Biochemist: The target is a DUF2808 domain-containing protein from Prochlorococcus marinus.

Target sequence: MEFQWDQNSGFRRLKWFQKENKNKFRNTIYFFFRPSDRNNELIKINLAIPKTFKSTLKKEKISLCKVRIGGFEDRTKCLKDIPADIEINTEESSLRSITFYPYSPIPSNKDSYAIVFKKIFNPKRSGLYQFHSYGQPKGKTVSSYLGSWTIRID

Starting minibinder: GRARKKMTKSEAAEMRAQFRKDFQGLAKYLKEQAKNGLDEEEIQQMLQEFQEFFQIQLKENMPQ

A model of the two together, with the target as the first chain:
């Protein structure tokens, strides 16, 4: 029984995995959305990149996938790529964000999904990096906060 | 498609009300992380970025 935020608190900590935590090293990061992290089919996902995460993020290194979350005997890996239009917003707000428009809605089923940063270089600064997500449920005009990932780079 | 549908005033109010709860929850979480070396300036930056991201979400679907 691990600490789960009560949904009454509003803040939700999401599960993640990374292959390499060393600063400046090449890393692959999985940002998970487990079945418990969503209550609806999703037609859009927005990801906020913390300003201090000084890493070049190109579309070809970013994807959305149906994922197997690793455990004691299994490694984390993408099971199926989820086709999506991907937009990287670097405009005036200085807060980078990435929007995913999957061609078919992300189902509200028992599968896990992930945003994947594949083989990107970790920033020089060691410390905590907090990424936030909003998702738009099918049939709704507004996005809902899904949760945040707090990742440590050493 | 869905390009013509805009957020109603009621939906905007709900979104703002939920954001206040989300923000309060994050602030509580970050205060707990201060015991683990996260300083006040870092906490304020993280809270500011959370608020900036919310404003982006809100602006994207605002009614006229």
């Amino acid at each position: 029984m691990e600490f789960q935020w009560d949904q009454n608190s509003g803040f939700r900590r999401l599960k993640w995995f990374q292959k390499e935590n060393k600063n400046k090293f090449r890393n692959t990061i999985y940002f998970f959305f487990r079945p418990s992290d969503r209550n609806n089919e999703l037609i859009k996902i927005n990801l906020a990149i913390p300003k201090t995460f000084k890493s070049t993020l190109k579309k070809e290194k970013i994807s959305l996938c149906k994922v197997r979350i690793g455990g004691f005997e299994d490694r984390t890996k993408c099971l199926k790529d989820i086709p999506a239009d991907i937009e990287i917003n670097t405009e005036e707000s200085s807060l980078r964000s990435i929007t995913f428009y999957p061609y078919s809605p992300i189902p509200s089923n028992k599968d896990s999904y992930a945003i994947v940063f594949k083989k990107i270089f970790n920033p020089k600064r060691s410390g905590l990096y907090q990424f936030h997500s909003y998702g738009q449920p099918k049939g709704k005009t507004v996005s809902s906060y899904l949760g945040s990932w707090t990742i440590r780079i050493d | 498609g869905r390009a013509r549908k805009k957020m109603t005033k009621s939906e905007a109010a709900e979104m703002r009300a939920q954001f206040r709860k989300d923000f309060q929850g994050l602030a509580k979480y970050l205060k707990e992380q201060a015991k683990n070396g996260l300083d006040e300036e870092e906490i304020q930056q993280m809270l500011q970025e959370f608020q900036e991201f919310f404003q982006i979400q809100l602006k994207e679907n605002m009614p006229q």

Structural biologist: Every structure and outcome here is a computed prediction, not an experimental measurement.

Biochemist: Binder M7, in the loop before the first helix, rests on target V142. Does M7→W bind better or worse than the starting design, our reference?

Structural biologist: Worse; predicted binding drops. The tryptophan keeps V142, packs against target T141 and hydrogen-bonds to its backbone, but binder E60 loses its salt bridge to target K44. Accommodating the large ring may disturb contacts elsewhere.

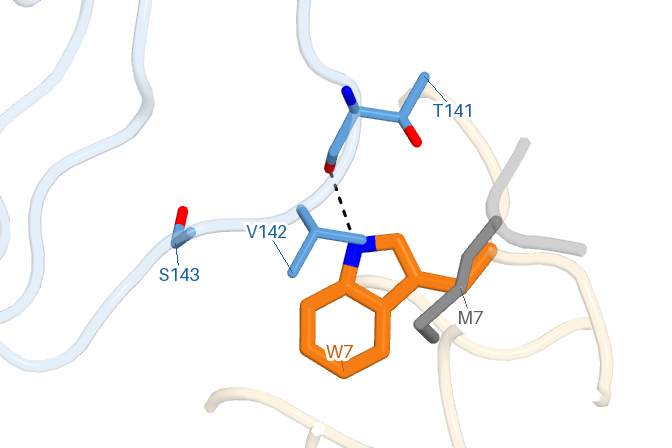
M7→W beside target T141, V142 and S143, with the old side chain gray, the new one orange and target residues blue. Dashes in these pictures mark polar contacts in a single prediction; the description keeps to bonds found in a majority of the models.

Biochemist: Binder Q57, in the second helix, lies against target N46 and Y134. How does Q57→V change affinity?

Structural biologist: Predicted affinity rises, and this variant becomes the reference. Valine keeps both partners, and binder M15 now reaches Y134 too. A compact hydrophobic group probably suits that aromatic ring better than a flexible amide.

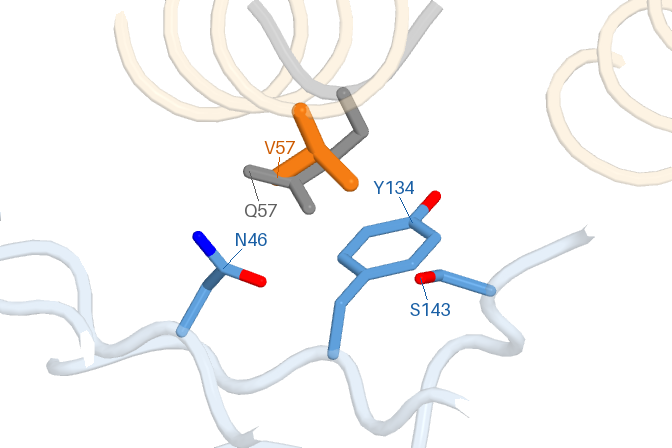
Q57→V with target N46, Y134 and S143.

Biochemist: Binder Y29, in the first helix, leans on target F11. Where does Y29→F land relative to the reference?

Structural biologist: On par in the predictions, so the tyrosine stays. Phenylalanine touches target F11 and R13, suggesting that the hydroxyl is dispensable.

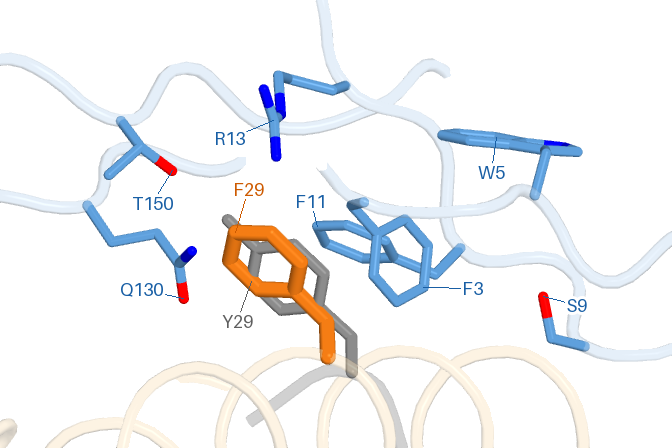
Y29→F with target F11, R13 and their neighbors.

Biochemist: Binder E32 only grazes target W5. Can I order E32→R without losing binding?

Structural biologist: Yes, binding is expected to hold steady, and the reference stands. Arginine finds no lasting partner, so charge seems unimportant at this peripheral position.

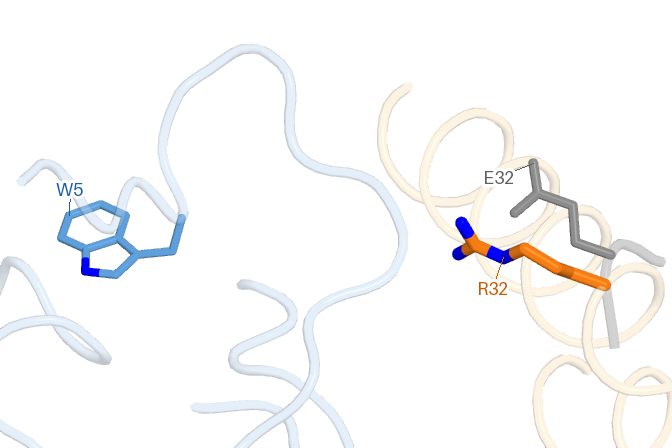
E32→R near target W5.

Biochemist: Binder E60, late in the second helix, forms a salt bridge with target K44 and a hydrogen bond with N46. What's the likely effect of E60→F?

Structural biologist: A large predicted loss. Phenylalanine makes no stable contact, and neighboring binder N61 loses its hydrogen bonds to target K44, T141 and S143. The carboxylate apparently anchors a polar network that a ring cannot join.

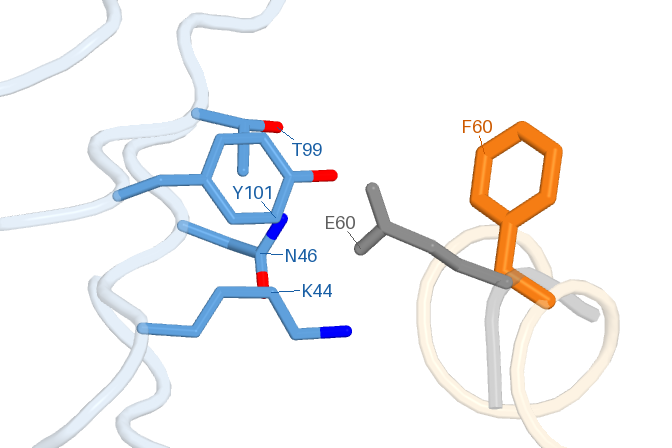
E60→F with target K44, N46, T99 and Y101.

Biochemist: Binder D22 touches target Y145, while binder F50 sits against H132 and Y145. Does combining D22→K with F50→L improve binding?

Structural biologist: No, predicted binding declines sharply, and the binder has no reliable placement. Losing the aromatic packing could be responsible, but so could the charge reversal.

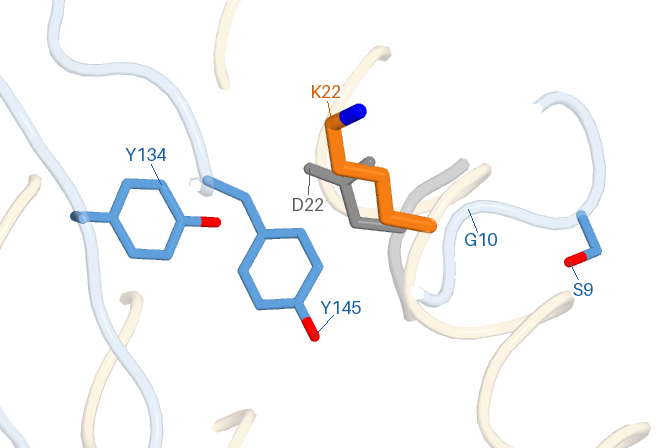
D22→K with target S9, G10, Y134 and Y145.

Biochemist: Take binder D22 again, beside target Y145. Is D22→F alone better or worse?

Structural biologist: Neither, it's predicted to be about the same, so the aspartate stays. The ring packs on target G10 and Y145, with a backbone hydrogen bond to G10. The binder shifts, gaining contacts along its first helix but losing some at target T141 and V142, which may cancel out.

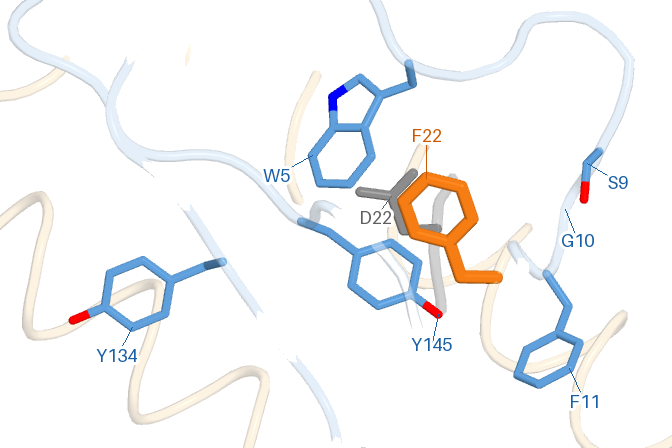
D22→F with target G10, Y145 and nearby residues.

Biochemist: Binder E49 touches target K51 and L95 and hydrogen-bonds to the K51 backbone; binder I56 skims L95 and S97. What do E49→Q and I56→V together do to affinity?

Structural biologist: Predicted affinity falls. Glutamine preserves the glutamate's contacts, and valine just brushes target N89 and S97, so the contacts offer little explanation. Removing a negative charge near K51 or trimming the isoleucine might each cost something.

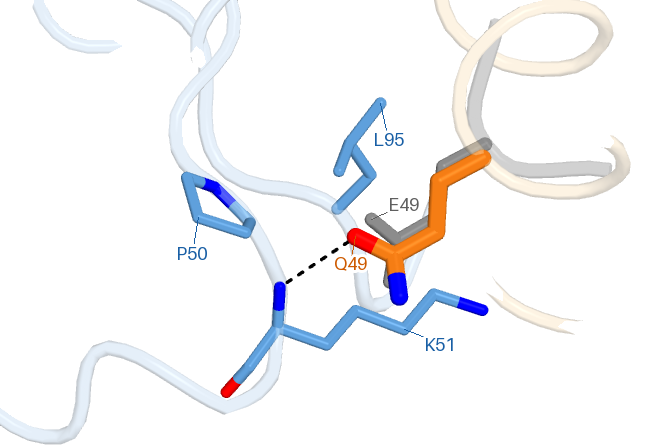
E49→Q with target P50, K51 and L95.

Biochemist: Binder V57 sits against target N46 and Y134. Where does V57→A land?

Structural biologist: Far below the reference, with no dependable bound arrangement predicted. Glutamine and valine both reach those residues; alanine is probably too small to fill the space.

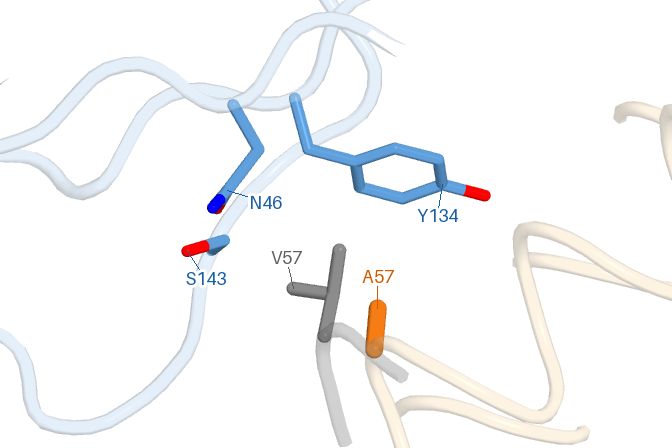
V57→A with target N46, Y134 and S143.

Biochemist: Binder M7 contacts target T141 and V142, and binder F50 contacts H132 and Y145. Can I safely order M7→I with F50→N?

Structural biologist: No, predicted binding drops steeply, and the docking becomes uncertain. Both variants that replace F50 fare badly, which points toward its ring, although neither isolates it.

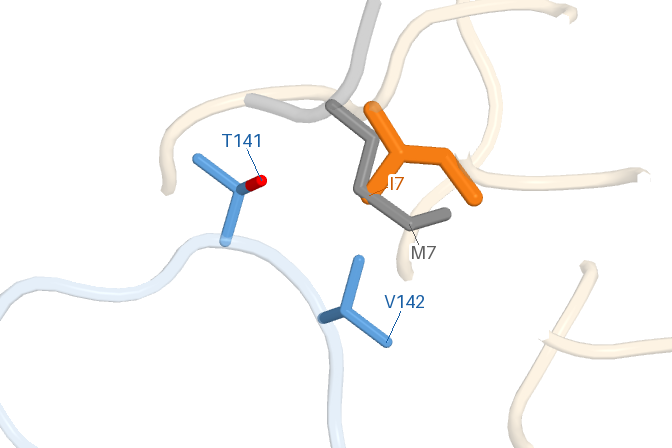
M7→I with target T141 and V142.

Biochemist: Binder F19, in the first helix, makes only glancing contact with target Y134. What's the likely effect of F19→V?

Structural biologist: A large loss in modelled binding, with no well-defined complex. That faint contact doesn't explain it. F19 may support the binder's own core, and valine is both smaller and less favorable in a helix.

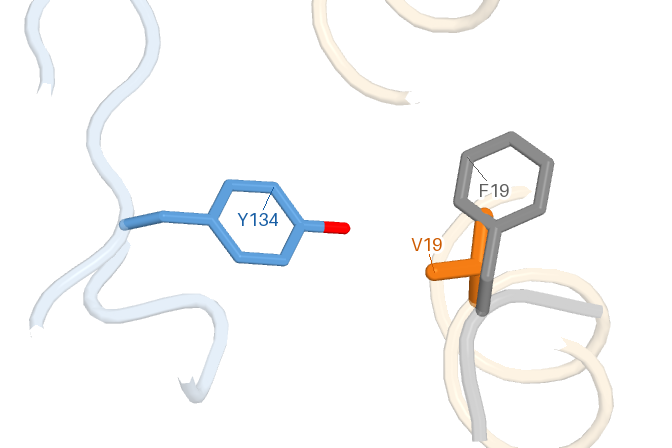
F19→V near target Y134.

Biochemist: Binder Q33 has no consistent target partner, whereas binder F53 nestles among target N46, L47, A48, L95, H132, S133 and Y134. Does Q33→N with F53→V improve on the reference?

Structural biologist: No, computed binding declines greatly. The asparagine also lacks a partner, and valine retains only A48, H132 and Y134. Binder M7 and M15 lose contacts too. An underfilled pocket at position 53 is the likelier cause, though the substitutions came together.

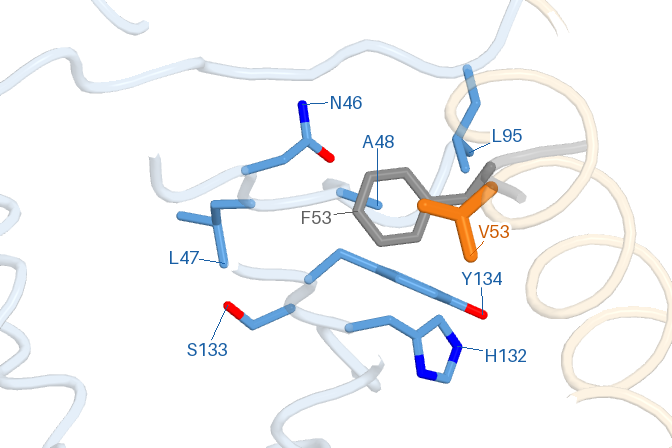
F53→V among target N46, L47, A48, L95, H132, S133 and Y134.

Biochemist: Binder L26, in the first helix, rests on target F11. Is L26→Y better or worse?

Structural biologist: Better; predicted binding improves, making this the reference. Tyrosine keeps F11, extends to target Q130 and H132, and hydrogen-bonds to Q130. A longer ring with a polar tip seems to suit this partly aromatic, partly polar surface.

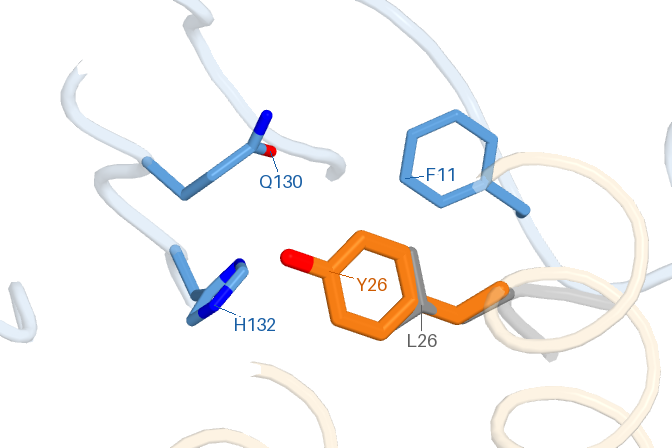
L26→Y with target F11, Q130 and H132.

Biochemist: Binder A3, in the opening loop, has no regular contact, and binder M46, in the second helix, touches target Q130. How does A3→N with M46→W change affinity?

Structural biologist: Predicted affinity rises, and both substitutions enter the reference. Asparagine makes no lasting contact, while tryptophan covers target L128 as well as Q130. That broader packing may help, but binder R2 also gains a salt bridge to target E87 and a few other contacts come and go, so the credit can't be assigned.

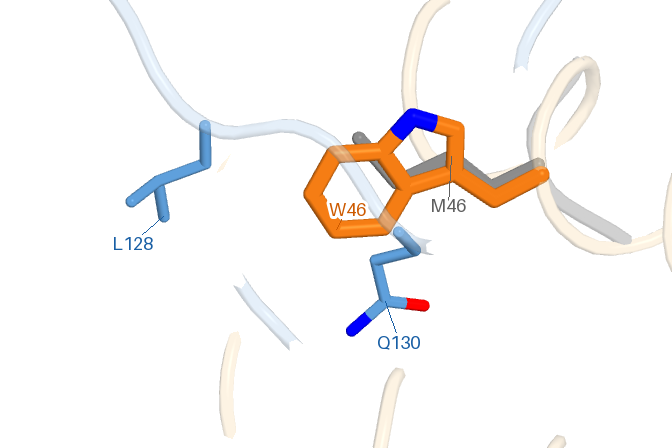
M46→W with target L128 and Q130.

Biochemist: Binder E49 still touches target L95 and K51, with its hydrogen bond to that lysine's backbone. Where does E49→D land?

Structural biologist: On par, as modelled, so the glutamate stays. The shorter aspartate keeps only L95, so the hydrogen bond looks expendable. Charge may matter more, which would fit the earlier glutamine variant without proving the point.

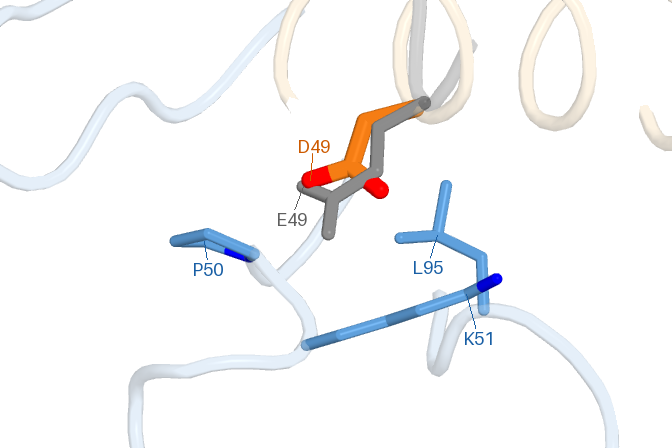
E49→D with target P50, K51 and L95.

Biochemist: Binder Q45, in the second helix, hardly reaches target K51. Can I order Q45→E without losing binding?

Structural biologist: Yes, predicted binding holds steady, leaving the reference unchanged. Glutamate forms no persistent contact, so a nearby lysine apparently doesn't guarantee a salt bridge.

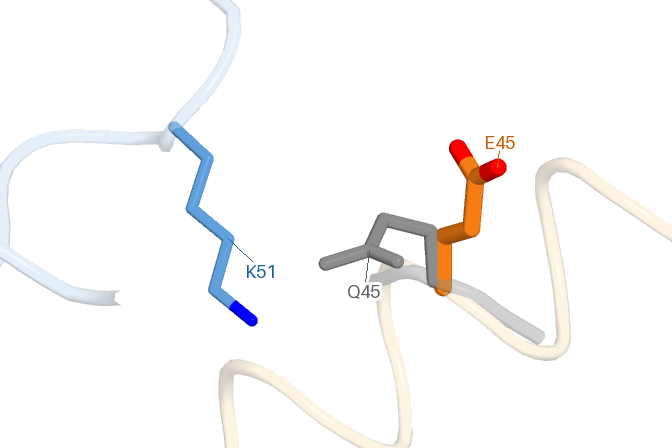
Q45→E near target K51.

Biochemist: Which design is best overall?

Structural biologist: The one carrying A3→N, L26→Y, M46→W and Q57→V. It is predicted to bind far better than the start, with a confidently modelled interface.

Final sequence: GRNRKKMTKSEAAEMRAQFRKDFQGYAKYLKEQAKNGLDEEEIQQWLQEFQEFFQIVLKENMPQ

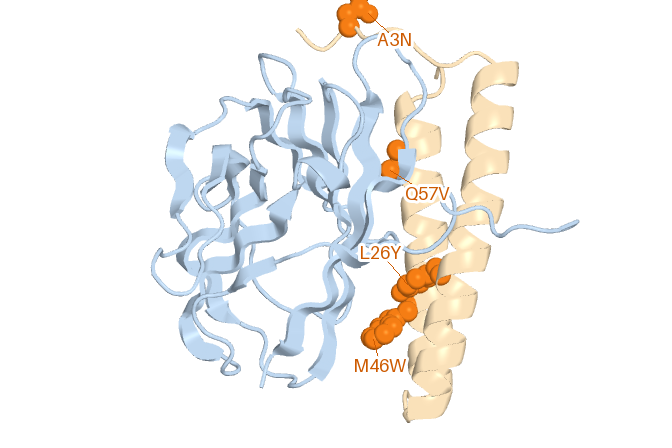
The final complex, with the target pale blue, the binder pale orange and side chains that differ from the start as orange spheres.

Biochemist: What does this target want from a binder?

Structural biologist: The predictions favor hydrophobic and aromatic packing across its strands. Binder F53 fills the site around target A48, H132 and Y134, F50 meets H132 and Y145, and W46 covers L128 and Q130, although these positions changed only in paired substitutions. Single substitutions support valine at binder position 57, against target N46 and Y134, and tyrosine at 26, spanning F11 and Q130.

Around that core, the models favor acidic side chains facing the target's basic ones, most clearly binder E60 at K44 and more tentatively position 49 near K51. Binder positions 22, 29, 32 and 45 tolerate at least some change. The predictions argue against shrinking binder F19 or V57, putting a bulky ring at 7 or 60, and, less certainly, giving up the rings of F50 and F53.